# Editing a nanobody against thiamine-phosphate pyrophosphorylase

The target is an alphaproteobacterial thiamine-phosphate pyrophosphorylase, possibly one domain of it.

Target sequence: MKLDPFYLIVDNADWVERLVPLGIKLIQLRMKNKNIEIINHHIKRAKNICDKFGAQLVINDYWKIAIDEKCDFIHLGQEDLCNADIPAIRKNGIKFGLSTHDEHELDISMSVSPEYIALGPIYPTILKK

Starting nanobody: EVQLQASGGGLVQAGGSLRLSCAASGSNIRRYVMAWYRQSPGKERELVAKSSRGKITYADSVKGRFTISNDAAKNTVDLQMNSLKPEDTAVYYCNATDLVLPGGGPVLPFVWGQGTQVTVSS

Predicted complex (target, then binder):
Amino acid sequence: MKLDPFYLIVDNADWVERLVPLGIKLIQLRMKNKNIEIINHHIKRAKNICDKFGAQLVINDYWKIAIDEKCDFIHLGQEDLCNADIPAIRKNGIKFGLSTHDEHELDISMSVSPEYIALGPIYPTILKK
Amino acid sequence: EVQLQASGGGLVQAGGSLRLSCAASGSNIRRYVMAWYRQSPGKERELVAKSSRGKITYADSVKGRFTISNDAAKNTVDLQMNSLKPEDTAVYYCNATDLVLPGGGPVLPFVWGQGTQVTVSS
Repeated sequence: MKLDPFYLIVDNADWVERLVPLGIKLIQLRMKNKNIEIINHHIKRAKNICDKFGAQLVINDYWKIAIDEKCDFIHLGQEDLCNADIPAIRKNGIKFGLSTHDEHELDISMSVSPEYIALGPIYPTILKK
Repeated sequence: EVQLQASGGGLVQAGGSLRLSCAASGSNIRRYVMAWYRQSPGKERELVAKSSRGKITYADSVKGRFTISNDAAKNTVDLQMNSLKPEDTAVYYCNATDLVLPGGGPVLPFVWGQGTQVTVSS
């Protein structure tokens, strides 16, 4: 699978609903330190608009919700990778990308055949125009 | 964009040898971390050997038996497998990972070759 080189990261569904109709093709919803019910609501909204416009939604961390809402792409950090049920994620047809910080984590991450790997302490991609 | 073609798999008796070859096209292998992984039925892929800018790493289970070598002139990365055991039976995959991110974001480009089956009979 080839990722769109313009990979936007936002922290709420309002941004997804604004940007996806404008032509964004790849967008990650990354919500931290929020009530799980709020996160679920935002994931539902984001999925709905991304499905409507054919954009690829990536859910950060919340793989159980991604399964429940039938999302097809997630992003995990190393701690989440250790705790995630990778067989269940694959069984539900969910693709995933991983964050890594060094070559050791890279080797571990490559072994689970992710769709992409990000190296470094920064988010995967926000390209300046 | 680099493309990888692995070859050299087959059926071999325990104690035998095989040489796998990964031919790269579209870019020079010197740019990449080149690696061989293998996958047995029901398991995730595991690193077998890695060559990163002259540093070579082997899985403990293959040290002393397998040798990875790069040939920049032929643009190939080979895996010489000696003293093969039934446990080495797997699909072997070559991988190229670009750790150089000129002008790009933090997402690492990588590509897998198609697998080549190695079967070691007892």

Numbering runs sequentially along each chain, without an antibody scheme. Every structure and outcome here is computed, and none comes from a binding measurement.

The target site joins a helix bearing Glu103, Asp107 and Met110 to a strand running from Tyr116 to Leu119. Initially, the binder's framework and CDR2 meet the helix, while its CDR3 follows the strand. Each candidate edits the best design so far and is compared with it.

## K50N, V107G and L108V

Are these edits deleterious to predicted binding? Yes, severely, and the starting design stays.

Binder Lys50 originally forms salt bridges with target Glu103 and Asp107, while binder Val107 and Leu108 rest against the strand. The candidate has no reliable pose, perhaps because removing a charge and trimming two hydrophobic side chains weakens both areas at once.

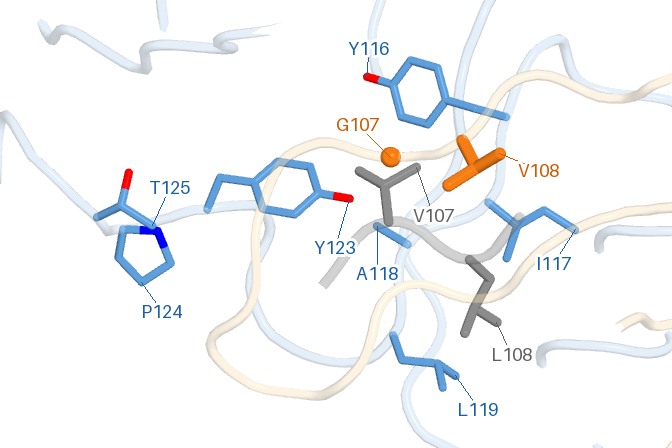
V107G and L108V beside target Tyr116 to Leu119, with old side chains gray, new ones orange and target residues blue. The close-ups each come from a single predicted structure, whose polar contacts are dashed; only those that persist from model to model count as bonds in the text.

## K50Y, V100P and L108F

Does this candidate gain or lose predicted affinity? It gains, and all three edits carry forward.

In CDR2, Tyr50 trades lysine's salt bridges for packing against target Leu106, Asp107 and Met110. In CDR3, Pro100 reaches target Leu119, and Phe108 keeps the backbone hydrogen bond to target Ile117. The pose shifts, costing framework bonds to target Arg90 and Ser111 but bringing binder Val33 onto Met110. Broader hydrophobic burial plausibly outweighs the lost polar contacts.

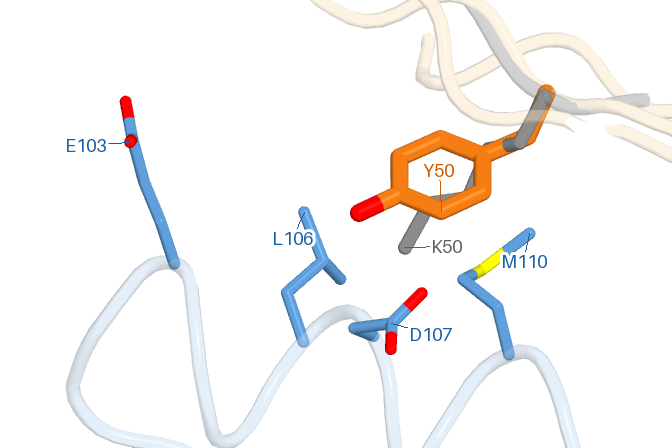
K50Y near target Glu103, Leu106, Asp107 and Met110.

## V33L, P100K and F110Y

Are these edits favourable or unfavourable for binding? Unfavourable in the prediction, so they are dropped.

Leu33 in CDR1 adds contact with target Leu106, but Lys100 lets go of target Leu119. Tyr110 in CDR3 loses phenylalanine's contacts with target Ser113, Pro114 and Glu115, including a backbone hydrogen bond. Its extra hydroxyl may fit poorly there.

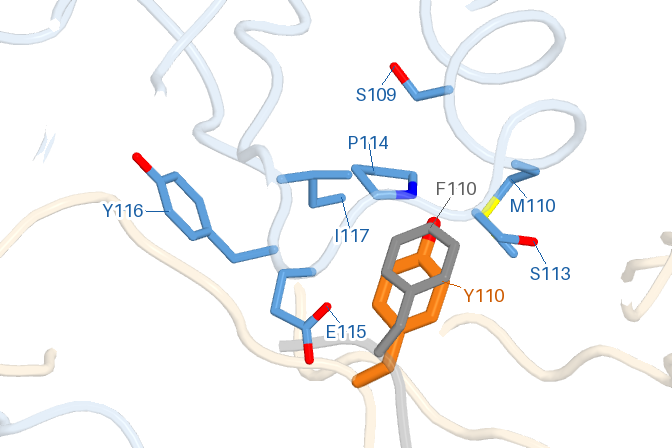
F110Y beside target Met110 and Ser113 to Ile117.

## T97I, P106L and P109V

If we introduce these CDR3 edits, should we expect improvement? No, predicted binding hardly changes, and they are not kept.

Ile97 presses on target Met110 and Ile117, which threonine only grazes. Leu106 exchanges proline's contact with target Tyr7 for packing and a backbone bond at Leu119, and Val109 reaches target Leu3. Added contacts evidently do not guarantee a gain.

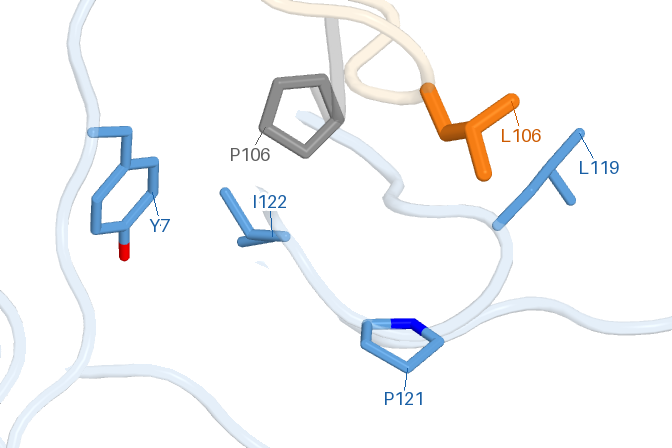
P106L near target Tyr7, Leu119 and Pro121.

## T97V, P106R and V107I

Do these edits harm predicted binding? No, they help, and this becomes the best design so far.

Val97 replaces a polar hydroxyl with a methyl against target Met110 and Ile117. Arg106 bonds to target Leu119, backbone to backbone. Ile107 retains valine's contacts with target Tyr7 and Tyr116 and adds Ala118. The previous candidate makes similar contacts at 97 and 106, so the larger residue at 107 may matter, though it is not tested alone.

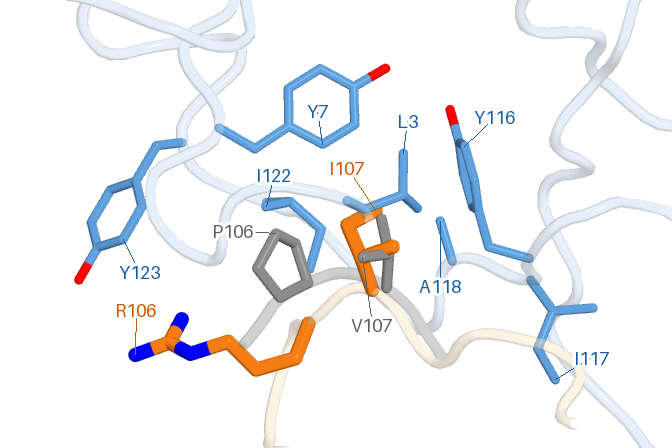
V107I and P106R near target Tyr7 and Tyr116 to Ala118.

## V33A, K55A and G105S

Is affinity gained or lost here? Neither: predicted affinity is about the same, and the edits are left behind.

Ala33 gives up packing against target Met110, and Ala55 in CDR2 loses a salt bridge to target Asp107. Ser105 in CDR3 makes no lasting contact where glycine made only faint ones. These contacts appear dispensable in this setting.

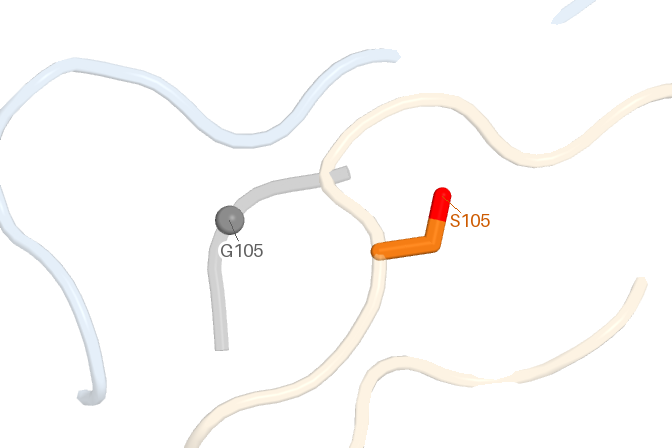
G105S, with no target residue close enough to draw.

## V33L, Y50V and F110H

Do these edits favour binding or work against it? They are predicted to work strongly against it and are discarded.

No dependable pose emerges. Valine cannot supply binder Tyr50's hydrogen bond to target Asp107, and histidine is smaller and more polar than binder Phe110, which lies against target Met110 and Ile117. Losing both rings seems a likelier cause than enlarging residue 33.

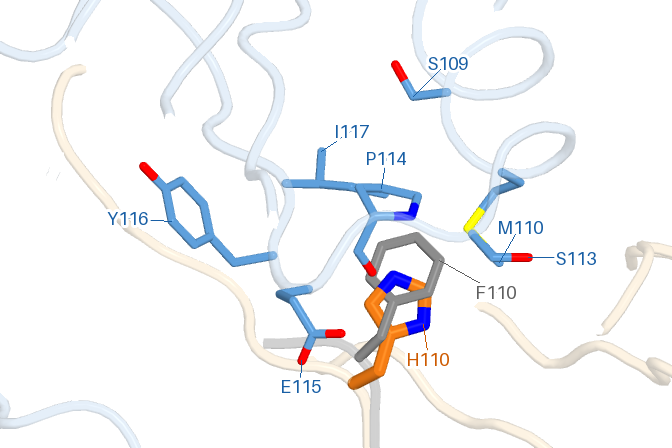
F110H beside target Met110 and Ser113 to Ile117.

## V33A, G104I and G105L

Should we expect a better binder from these edits? No, a decline is predicted, and they are dropped.

Ala33 only brushes target Met110, Ile104 finds no stable partner, and Leu105 skims target Leu119 to Pro121. Since V33A is tolerated in an earlier candidate, suspicion falls on replacing the CDR3 glycines with bulky residues, which may restrict the loop.

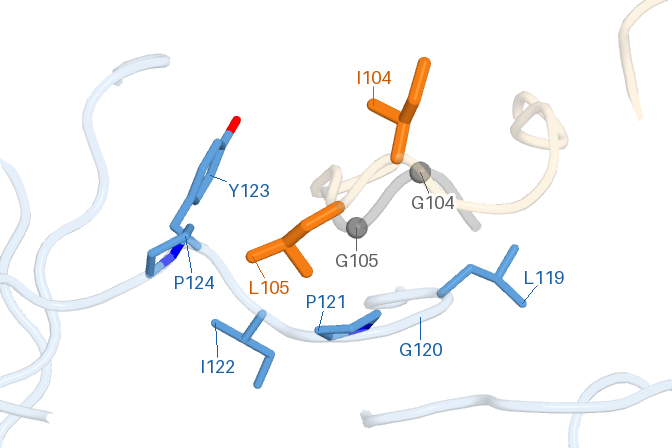
G104I and G105L near target Leu119 to Tyr123.

## Y50S, I107V and P109R

Are these edits detrimental? Yes, predicted binding falls sharply, and none is retained.

Ser50 keeps a hydroxyl but lacks the reach to bond with target Asp107, and scarcely meets Met110. Val107 holds target Tyr116 but loses Tyr7 and Ala118. Arg109's new contact with target Met1 apparently cannot make up for the lost packing.

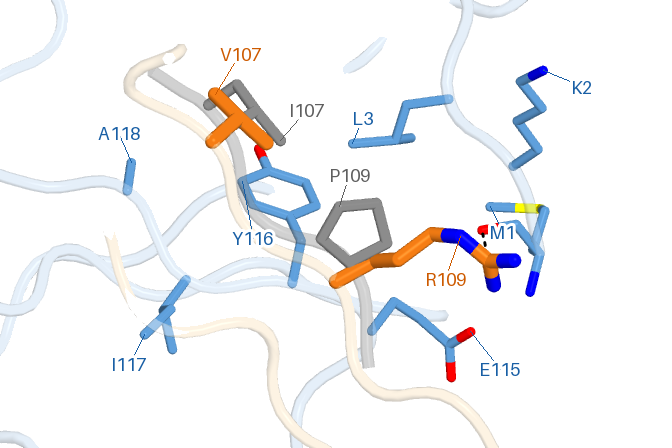
I107V and P109R near target Met1, Leu3, Tyr116 and Ala118.

## S52I, I56T and L99R

Does predicted affinity rise or fall? It rises, and all three edits join the best design so far.

In CDR2, Ile52 only grazes target Leu106, as serine does, and position 56 has no steady contact either way. Arg99 in CDR3 sheds leucine's faint contacts. The contacts do not explain this gain.

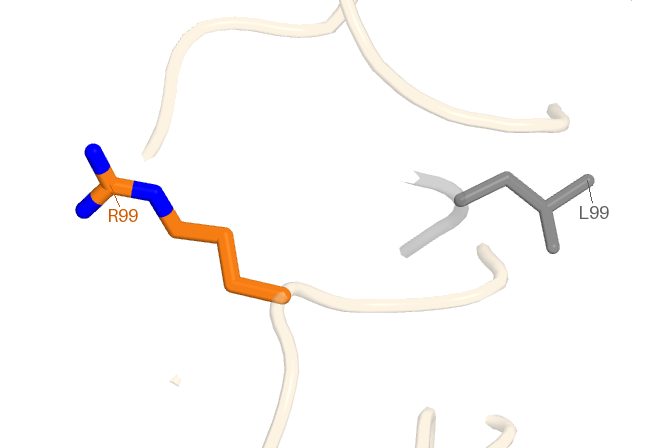
L99R, with no target residue close enough to draw.

## L101Y, P102R and F110L

Is this combination favourable or unfavourable? Strongly unfavourable for predicted binding, so it is set aside.

Binder Leu101 and Pro102 lie against target Leu3, Tyr7 and Pro5, whereas their replacements merely brush Leu119. Leu110 preserves the backbone bond to target Glu115 but loses Met110 and Ile117, suggesting that hydrophobicity without the ring's shape is insufficient.

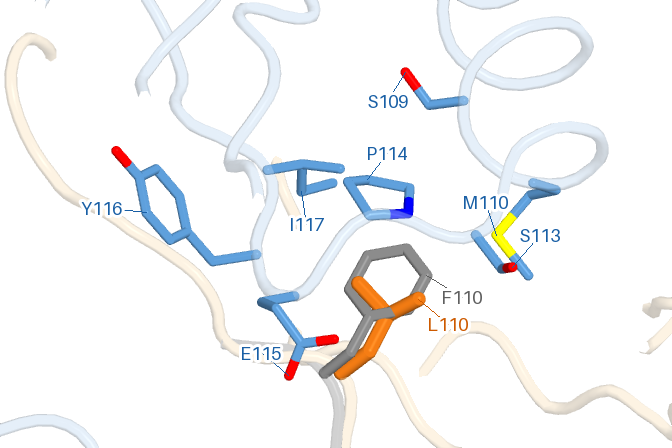
F110L beside target Met110 and Ser113 to Ile117.

## L101P, R106F and F108K

Would we expect these edits to improve the binder? No, the prediction worsens, and they are not kept.

Pro101 contacts target Leu119 instead of Leu3 and Tyr7. Phe106 and Lys108 preserve the backbone pairing with the strand, but arginine's additional hydrogen bond and packing at Leu119 disappear. Placing lysine's charge beside hydrophobic target Ile117 and Leu119 may also cost something.

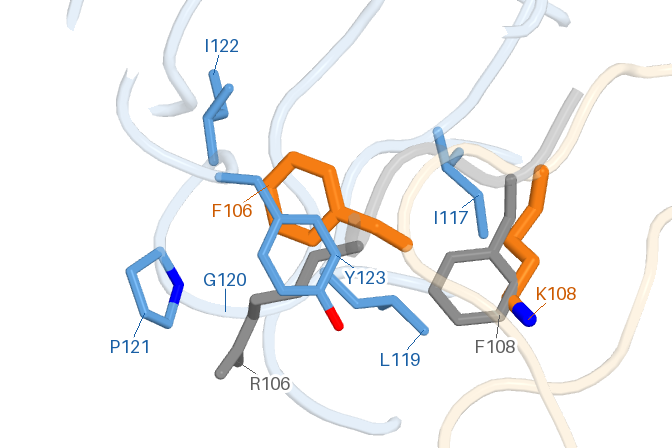
R106F and F108K near target Ile117 and Leu119.

## A35G, L101V and F110I

Are these edits deleterious? Yes, greatly so in the prediction, and they are discarded.

Gly35 in CDR1 loses a faint contact with target Met110, and Val101 withdraws from target Leu3 and Tyr7. Ile110, like leucine, misses target Met110 and Ile117, and several framework contacts vanish too. This again suggests that phenylalanine anchors the region.

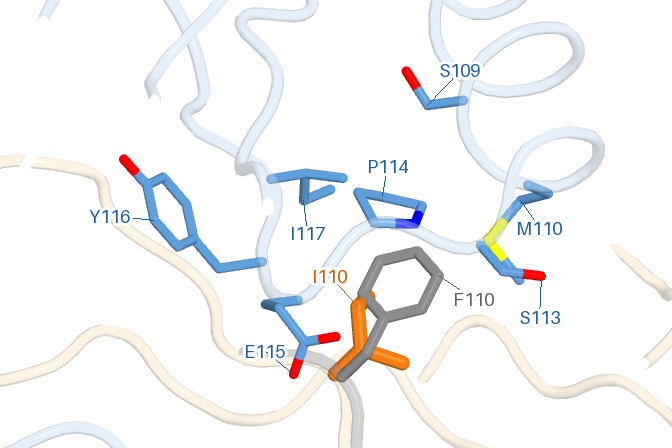
F110I beside target Met110 and Ser113 to Ile117.

## Y50L, T57S and G103L

Does this candidate gain or lose affinity? A large loss is predicted, and the best design so far stands.

No convincing pose is found. Leucine cannot reproduce binder Tyr50's hydrogen bond to target Asp107. Binder Gly103 makes a backbone bond with target Pro5 that a bulky replacement might disturb. Binder Thr57 has little contact to lose.

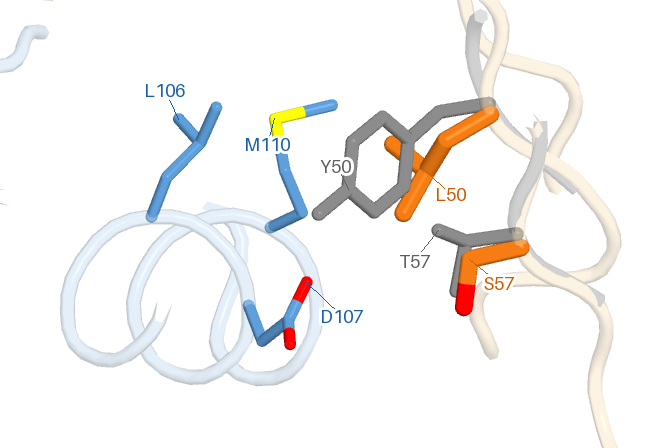
Y50L and T57S near target Leu106, Asp107 and Met110.

## D98L, L101H and G105S

Are these CDR3 edits favourable or unfavourable? Favourable for predicted binding, and they are kept.

Positions 98 and 105 have no lasting target contact before or after. His101 leaves target Leu3 and Tyr7 and just brushes Leu119. Binder Pro100 gains target Ile117, while other packing is lost. The loop may settle differently, but the contacts offer no clear explanation.

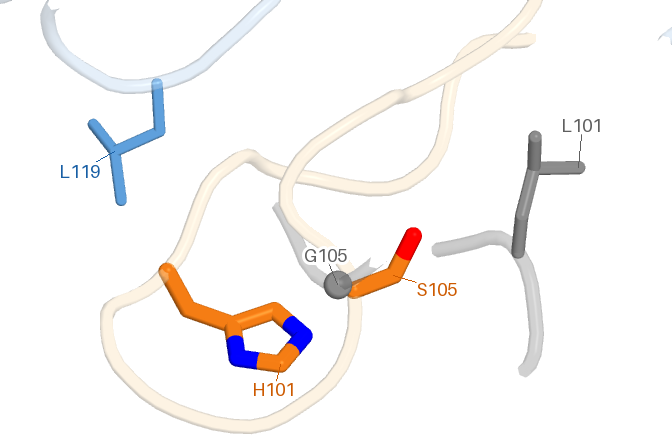
L101H and G105S near target Leu119.

## What this target wants

The last candidate is the best overall, with a confidently modelled interface and far better predicted binding than the start. It carries K50Y, S52I, I56T, T97V, D98L, L99R, V100P, L101H, G105S, P106R, V107I and L108F.

Final sequence: EVQLQASGGGLVQAGGSLRLSCAASGSNIRRYVMAWYRQSPGKERELVAYSIRGKTTYADSVKGRFTISNDAAKNTVDLQMNSLKPEDTAVYYCNAVLRPHPGGSRIFPFVWGQGTQVTVSS

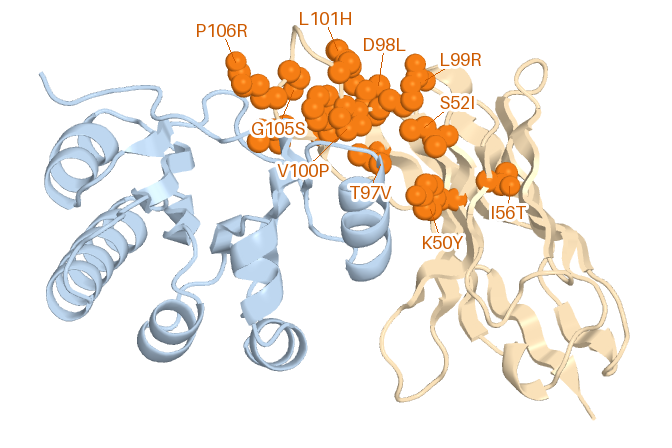
The final complex, with the target pale blue, the binder pale orange and changed side chains as orange spheres.

The predictions favour surrounding target Met110 with binder aromatics: framework Tyr37, Tyr50, which also hydrogen-bonds to target Asp107, and Phe110, which extends to target Ile117. Along the strand, they favour backbone bonds from binder positions 106, 108 and 110 to target Leu119, Ile117 and Glu115. The best design pairs arginine at 106 with hydrophobic Val97, Pro100, Ile107 and Phe108.

The predictions discourage small or aliphatic residues at 50, every tested replacement of Phe110, lysine at 100 or 108, and bulky residues at 103 to 105. Because the edits come in groups, each single-position preference remains an inference.